The target is an Inovirus Gp2 family protein from Morganellaceae.

Target sequence: MSKGTHNLYYQKRIEQAINKSLSEFKRLSIFRIDLRSPYGRIDYKDDHKVNTRFFESLKRRIMVDVKNKSHLWGRNLRVNVDYVWVREVGPINQKTHYHVALLLNKDVYYSTGHYHEGNNLAALIINAWDSALGLFNNPQKGLVQFSSCHYLEQEKIGFEQAYINTMHALSYLAKDYSKPYHDRFRCFGGSQ

Starting minibinder sequence: MISPFISFLRFLKRKFGKVSSRNAIKLFNILSETLSLEEMIEYVEKNPGETERELRTGDFERLR

The two are predicted to dock like this:
């Protein structure tokens, strides 16, 4: 099976998510985050729906946060929570990693902040992941990693180059690793 | 490698001049649901007056 065929489908999905968000918002922030399974031997909710629970929890937390920010800023702020995700499962340890590109209105979310400072996007994401895992009584640190952020600003000089650079930076989410195509460990998805 | 959207946007700019990125995004989103990049370019070549008006106004009801 050709690596290029697999890569082109995921790249199309990434571009579709970006263009959907850009059709609604002039300025876009794209946050690269990694979601990791708990370390050690503990009970947690590790099933094929953990990412769905994460995004559902994150959407609710963002809705509340946007409402609060709208009140504080005296504006009617709006966001959609758009995303793409890739699941990788180690063939021997079966631990799940999720690589996520989270797409948010830059007018509201331009950085994650630091999770230790509270009341920021990083805290919303970490709390959503803990909730998805069912770690209410035994939270673990370091399960969410914040990698990079990319900005797309329509009608600004350099938009085309920024778009090209962003697609290049995200294309590795679609990259085949050394495992054969018949492995079913790589799943890809995204928001609608 | 150049994304299909950037390729299409550059084609639209070459054909019609200044083009709103927001309206180009809307057009791309509609056409790319069913058409390849080559087919989208052919569609615009066959419907230049309609396409230019839609890109100017942002009204794509004819295509939905």
């Amino acid at each position: 099976m050709s690596k290029g065929t697999h890569n082109l489908y995921y790249q199309k999905r990434i571009e579709q998510a970006i263009n959907k968000s850009l059709s609604e918002f002039k300025r876009l922030s794209i946050f690269r985050i990694d979601l990791r399974s708990p370390y050690g031997r503990i009970d947690y909710k590790d099933d094929h729906k953990v990412n769905t629970r994460f995004f559902e929890s994150l959407k609710r937390r963002i809705m509340v946060d946007v409402k609060n920010k709208s009140h504080l800023w005296g504006r009617n702020l709006r966001v959609n929570v758009d995303y793409v995700w890739v699941r990788e499962v180690g063939p021997i340890n079966q631990k799940t990693h999720y690589h996520v590109a989270l797409l948010l209105n830059k007018d509201v979310y331009y950085s994650t902040g630091h999770y230790h400072e509270g009341n920021n996007l990083a805290a919303l994401i970490i709390n959503a992941w803990d909730s998805a895992l069912g770690l209410f009584n035994n939270p673990q640190k370091g399960l969410v990693q914040f990698s990079s952020c990319h900005y797309l600003e329509q009608e600004k000089i350099g938009f085309e180059q920024a778009y090209i650079n962003t697609m290049h930076a995200l294309s590795y989410l679609a990259k085949d690793y050394s495992k054969p195509y018949h492995d079913r460990f790589r799943c890809f998805g995204g928001s609608q | 490698m150049i994304s299909p959207f950037i390729s299409f946007l550059r084609f639209l700019k070459r054909k019609f001049g200044k083009v709103s990125s927001r309206n180009a995004i809307k057009l791309f989103n509609i056409l790319s649901e069913t058409l390849s990049l080559e087919e989208m370019i052919e569609y615009v070549e066959k419907n230049p007056g309609e396409t230019e008006r839609e890109l100017r106004t942002g009204d794509f009801e004819r295509l939905r």

All structures and effects on binding described here are computed, not measured.

## Mutant 1: K26T/F28K

K26T/F28K is predicted to leave the binder holding the target far less tightly. Both positions lie in binder helix 2, where Phe28 rests against target Glu15 and Lys26 has no consistent partner. The mutant cannot be placed reliably on the target. Trading an aromatic ring for a flexible, charged side chain may disturb the interface or the binder's own packing, but the effects of the two substitutions cannot be separated. The starting design remains the parent sequence.

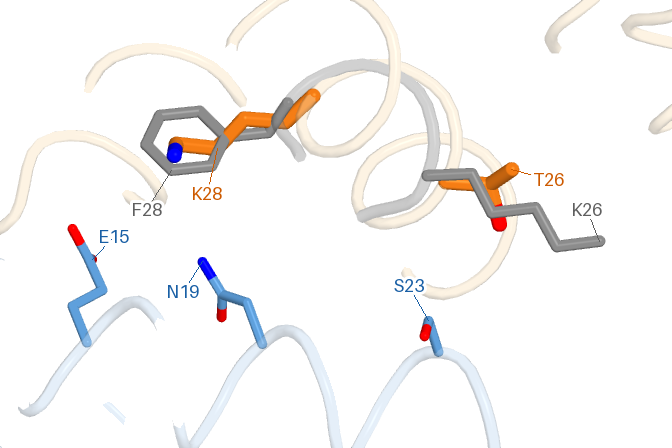
F28K and K26T are shown with old side chains in gray, new ones in orange, and target Glu15, Asn19 and Ser23 in blue. Only one of the repeated predictions is pictured each time, with dashes for its possible hydrogen bonds; the text counts only contacts that most of the models share.

## Mutant 2: F5H/S21N

Modeling suggests that with F5H/S21N the binder loses much of its affinity. In the parent sequence, Phe5 in helix 1 lies against target Glu15 and Tyr163 and makes a backbone hydrogen bond to Glu15. Binder Ser21, in helix 2, hydrogen-bonds to target Gln154 and Glu155. No dependable complex emerges for the mutant. Histidine, smaller and more polar than phenylalanine, may fit poorly beside the target's tyrosine, although S21N could also be responsible. Neither substitution is kept.

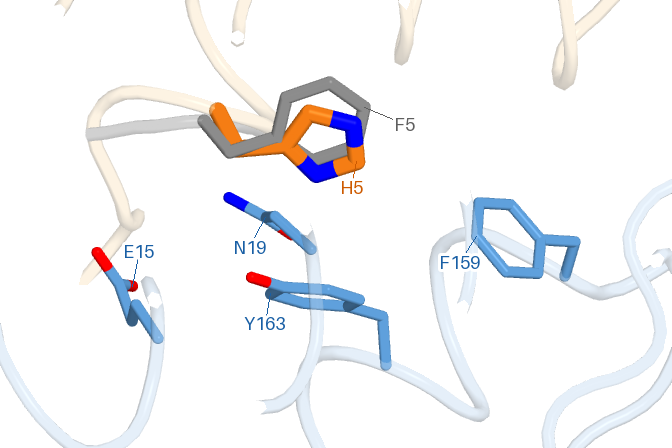
F5H is shown with target Glu15, Asn19, Phe159 and Tyr163.

## Mutant 3: S7Q/S21I

With S7Q/S21I in place, predicted binding is stronger than for the parent sequence. Binder position 21 gives up its hydrogen bonds to target Gln154 and Glu155, and the isoleucine instead nestles against target Gln154 and Phe159. Covering an aromatic ring with a nonpolar side chain can be worth more than hydrogen bonds for which water competes. Position 7, in binder helix 1, makes no lasting target contact as either serine or glutamine. S21I is therefore the likelier cause, though it is not tested alone. Both substitutions enter the parent sequence.

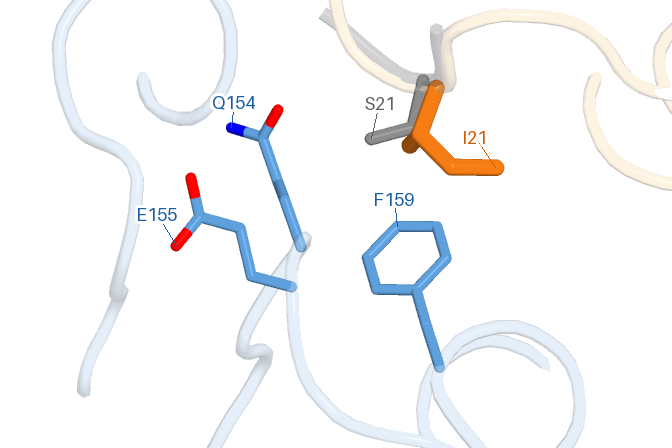
S21I is shown with target Gln154, Glu155 and Phe159.

## Mutant 4: S3P

S3P is predicted to improve binding by a large margin. Binder Ser3, in the loop before helix 1, hydrogen-bonds to target Glu15, whereas proline settles onto target Tyr163, Ile164 and Met167. These form a hydrophobic patch on one side of a helix, which plausibly suits proline's nonpolar ring. Its rigidity may also steady the start of the binder's helix. The gain comes even though binder Ile2 loses touch with target Ile164 and binder Phe5 stops packing against target Glu15. S3P is carried forward.

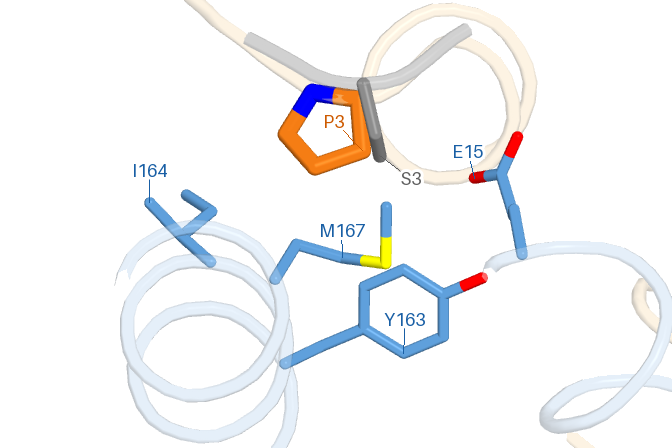
S3P is shown with target Glu15, Tyr163, Ile164 and Met167.

## Mutant 5: E54Q

E54Q leaves the binder's computed hold on the target about as it was. Position 54 lies in binder helix 4, and neither glutamate nor glutamine engages the target from there. Removing a charge away from the interface appears to matter little, and the parent sequence keeps Glu54.

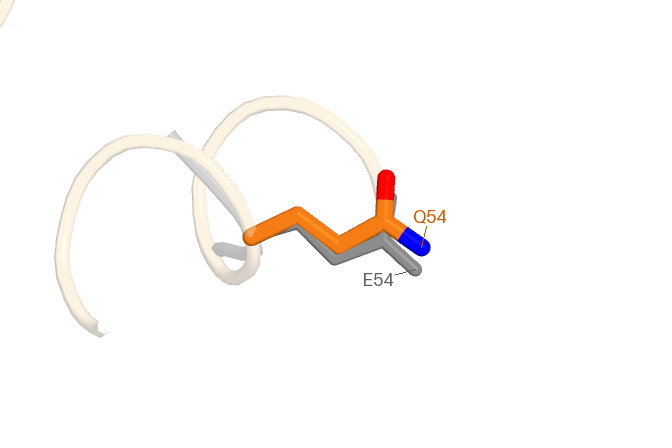
E54Q is shown, with no target residue near enough to be drawn.

## Mutant 6: I25Q/N29E

I25Q/N29E is expected to leave the binder attached much less tightly. In helix 2 of the parent sequence, Ile25 sits against target Asn19, Leu22 and Ser23, while Asn29 touches target Asn19 and hydrogen-bonds to its backbone. Of the isoleucine's partners, Gln25 keeps only Leu22, adding a hydrogen bond to target Gln154. Glu29 loses the link to Asn19 and merely grazes target Lys20 and Ser23. A polar amide beside the target's leucine may be costly, as may the new charge, but this mutant cannot distinguish the two. Both are dropped.

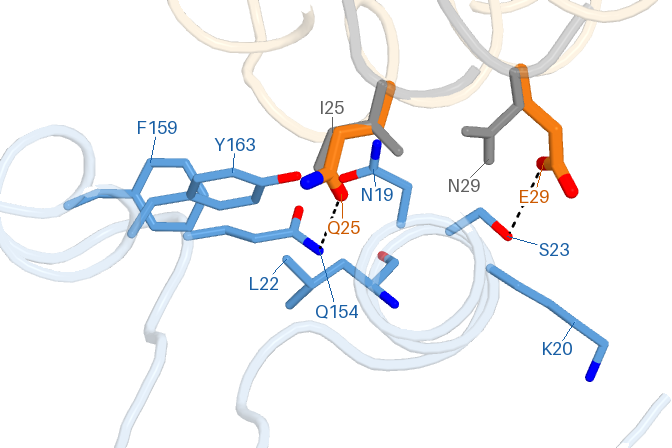
I25Q and N29E are shown with target Asn19, Lys20, Leu22, Ser23, Gln154, Phe159 and Tyr163.

## Mutant 7: I6Y

Modeling suggests that the binder loses a great deal of affinity upon I6Y. Ile6, in binder helix 1, fits against target Glu160, Tyr163 and Ile164. Tyrosine retains Glu160 and Ile164 but loses Tyr163. Elsewhere, binder Ile25 parts from target Asn19, and binder Met1 meets target Leu8. These distant changes suggest that the larger ring shifts the binder on the target. The parent sequence keeps Ile6.

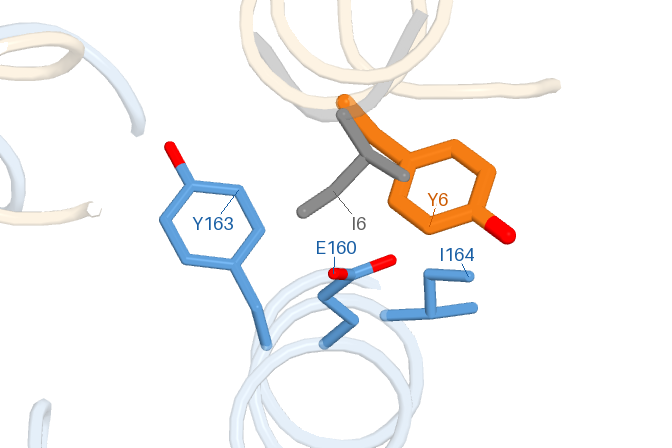
I6Y is shown with target Glu160, Tyr163 and Ile164.

## Mutant 8: N29S

With N29S in place, computed binding is about the same as for the parent sequence. The shorter serine in binder helix 2 only brushes target Asn19, giving up the asparagine's packing and its hydrogen bond to that residue's backbone. Those contacts thus seem dispensable, so the drop with I25Q/N29E more likely comes from Gln25, from introducing glutamate, or from both. N29S is not adopted.

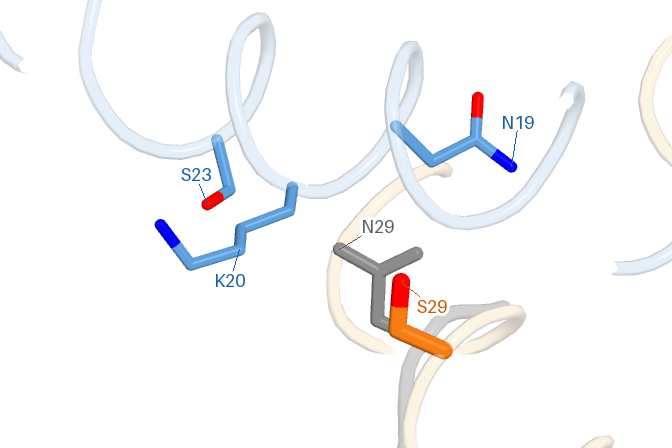
N29S is shown with target Asn19, Lys20 and Ser23.

## Mutant 9: I25T

I25T is predicted to impair binding. Threonine in binder helix 2 still meets target Asn19 and Leu22 but no longer reaches Ser23. Binder Phe5 regains its packing against target Glu15, and binder Arg22 picks up contact with target Ser23 and a backbone hydrogen bond to target Gln154, yet these do not compensate. One possible reason is that threonine brings a hydroxyl to a partly nonpolar site, where it may shed water without finding a good partner. The parent sequence is unchanged.

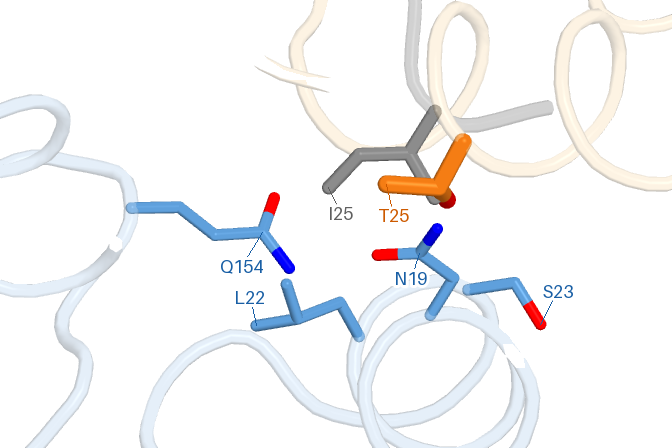
I25T is shown with target Asn19, Leu22, Ser23 and Gln154.

## Mutant 10: I6W

I6W is expected to leave the binder's grip far looser than that of the parent sequence. Isoleucine seats binder helix 1 against target Glu160, Tyr163 and Ile164, whereas the tryptophan mutant finds no convincing bound arrangement. Together with I6Y, this suggests that the site has room for a compact aliphatic side chain but not for a bulky ring, even a hydrophobic one. I6W is set aside.

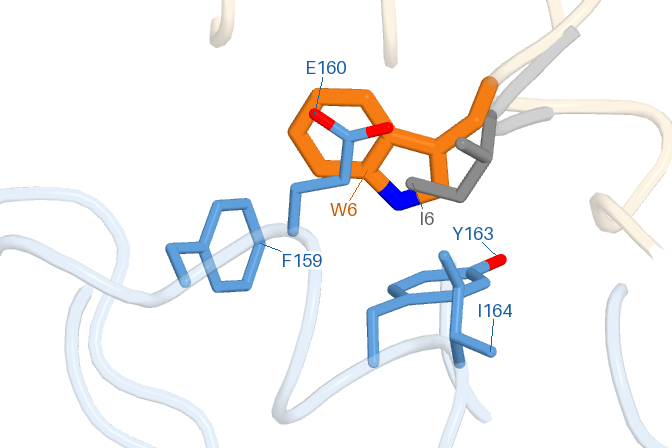
I6W is shown with target Phe159, Glu160, Tyr163 and Ile164.

## Mutant 11: M1H/I6K

M1H/I6K is predicted to leave the binder bound far more weakly. Met1, in the binder's N-terminal loop, only skims target Gln11, while binder Ile6 is lodged against target Glu160, Tyr163 and Ile164. The mutant's placement is too uncertain to assign contacts. Lysine might seem a natural partner for Glu160, but it also brings charge to the hydrophobic surface alongside. Given the other results at position 6, I6K is the likelier cause, although a contribution from M1H is not excluded. Neither is retained.

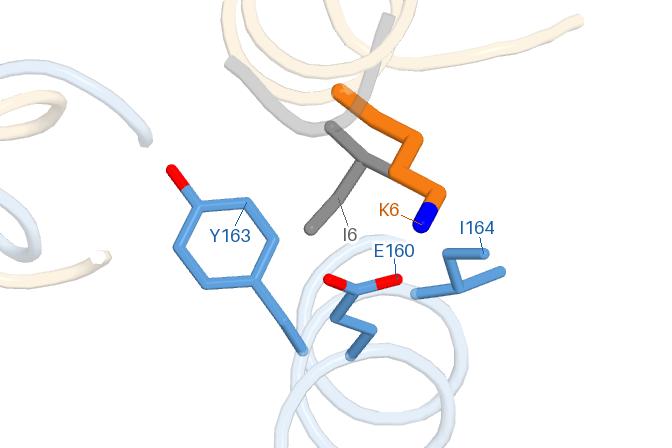
I6K is shown with target Glu160, Tyr163 and Ile164.

## Mutant 12: I25A

Modeling suggests that the binder gains affinity upon I25A. Alanine in helix 2 touches only target Asn19, giving up Leu22 and Ser23. Binder Phe5 now reaches target Asn19 too, and binder Arg22 gains contact with target Ser23 and a backbone hydrogen bond to target Gln154. Meanwhile, binder Leu9 and Phe28 come away from target Glu160 and Glu15, respectively, and binder Asn29 loses its hydrogen bond to the backbone of target Asn19.

The same Arg22 contacts appear with I25T, so they cannot alone explain the gain. Alanine is small, favors helices and lacks the polar group of threonine or glutamine, so it may let helix 2 settle against the target at little cost. I25A joins the parent sequence.

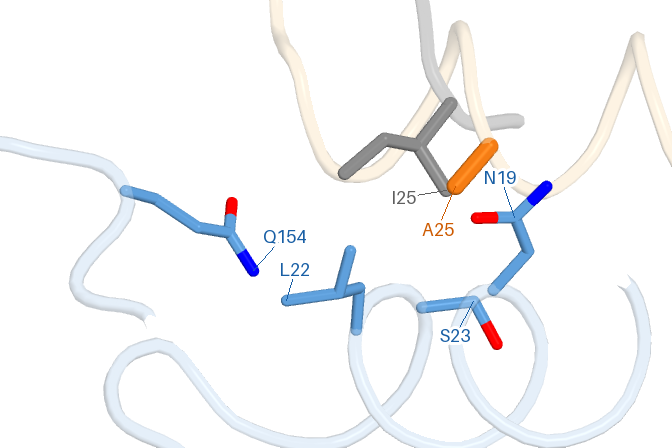
I25A is shown with target Asn19, Leu22, Ser23 and Gln154.

## Mutant 13: P4N

With P4N in place, predicted binding roughly matches that of the parent sequence. Pro4, at the start of binder helix 1, leans on target Glu15, and asparagine replaces this with a backbone hydrogen bond to the same residue. One modest interaction seems to stand in for another. The parent sequence keeps Pro4.

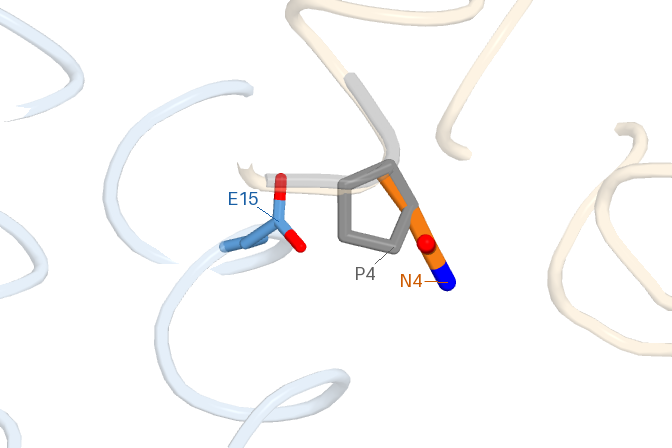
P4N is shown with target Glu15.

## Mutant 14: E33Q

E33Q is expected to make no real difference to binding. Glu33, in binder helix 2, hydrogen-bonds to target Gln16, whereas glutamine makes only glancing contact with target Lys12 and Gln16. Binder Arg22 also loses its hydrogen bond to the backbone of target Ser23. Neither bond appears essential, perhaps because water can satisfy the same groups. E33Q is not carried forward.

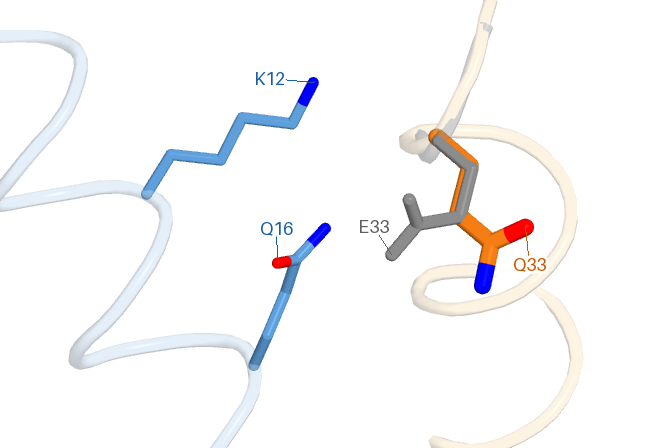
E33Q is shown with target Lys12 and Gln16.

## Mutant 15: R10S

R10S leaves the binder's modeled hold on the target much as it was. Arg10, in binder helix 1, forms a salt bridge with target Glu160, which serine scarcely reaches. Binder Lys13 also pairs with that glutamate and may make the arginine redundant, and salt bridges exposed to water often contribute little in any case. The parent sequence keeps Arg10.

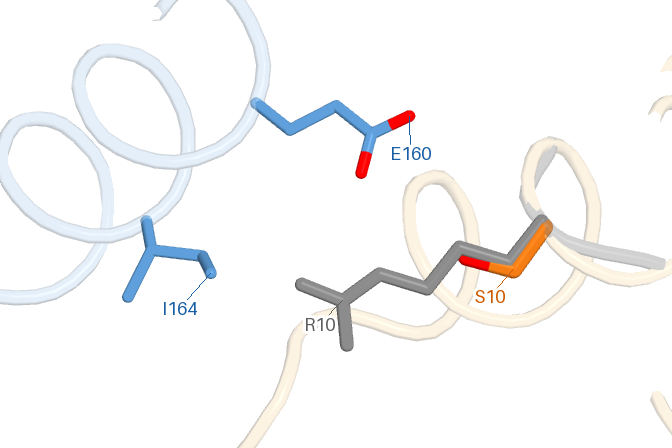
R10S is shown with target Glu160 and Ile164.

## Mutant 16: K26R

K26R is predicted to leave the binder holding the target about as tightly as before. In the current parent sequence, Lys26 in helix 2 lies against target Ser23. Arginine touches that serine only lightly, while binder Phe28 recovers its contact with target Glu15. The charge is preserved, and the small changes in packing may offset each other. K26R is not adopted.

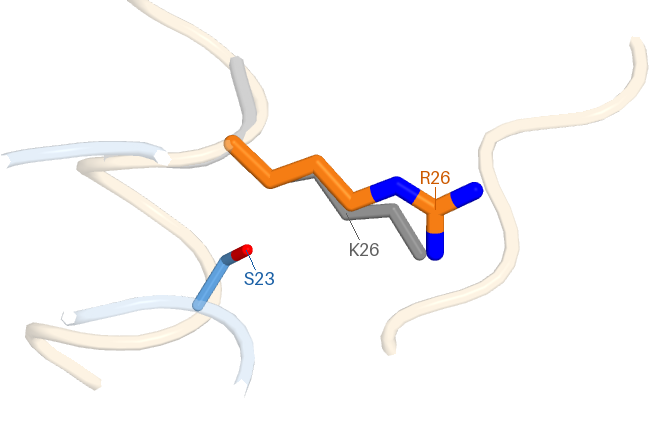
K26R is shown with target Ser23.

## The resulting design

The best design carries S3P/S7Q/S21I/I25A. It is predicted to bind far better than the starting design, and its interface is modeled with confidence.

Final sequence: MIPPFIQFLRFLKRKFGKVSIRNAAKLFNILSETLSLEEMIEYVEKNPGETERELRTGDFERLR

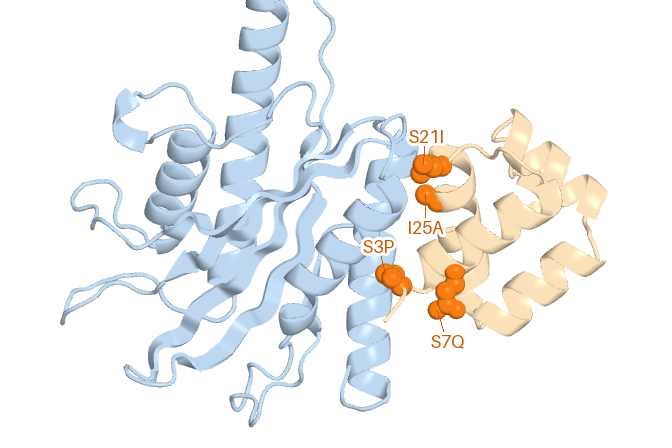
The final complex is shown with the target in pale blue, the binder in pale orange, and the side chains changed by S3P/S7Q/S21I/I25A as orange spheres.

## What this target wants from a binder

The predictions favor well-fitted nonpolar side chains over target Phe159, Tyr163, Ile164 and Met167. Binder Pro3, Phe5, Ile6, Leu9 and Ile21 cover this surface. The clearest evidence supports proline at position 3 and a compact aliphatic residue, isoleucine, at position 6. An aromatic ring at 5 and a hydrophobic side chain at 21 also appear favored, though both inferences rest on paired substitutions, and Leu9 is untested.

At binder position 25, facing target Asn19, the predictions favor a small nonpolar residue: alanine does better than isoleucine, and threonine does worse. The polar contacts of binder Arg10, Asn29 and Glu33 can each be lost with little predicted cost in the backgrounds tested, and positions 4 and 26 tolerate the substitutions tried. The salt bridge from binder Lys13 to target Glu160 is present in both the starting and final designs, but its importance is untested.

The predictions argue against bulky aromatic rings at binder position 6 and polar side chains at 25. Less certainly, since each comes with a second substitution, they also disfavor lysine at 6 or 28, histidine at 5 and glutamate at 29. Overall, they reward nonpolar side chains of a suitable size more than the preservation of individual hydrogen bonds or salt bridges.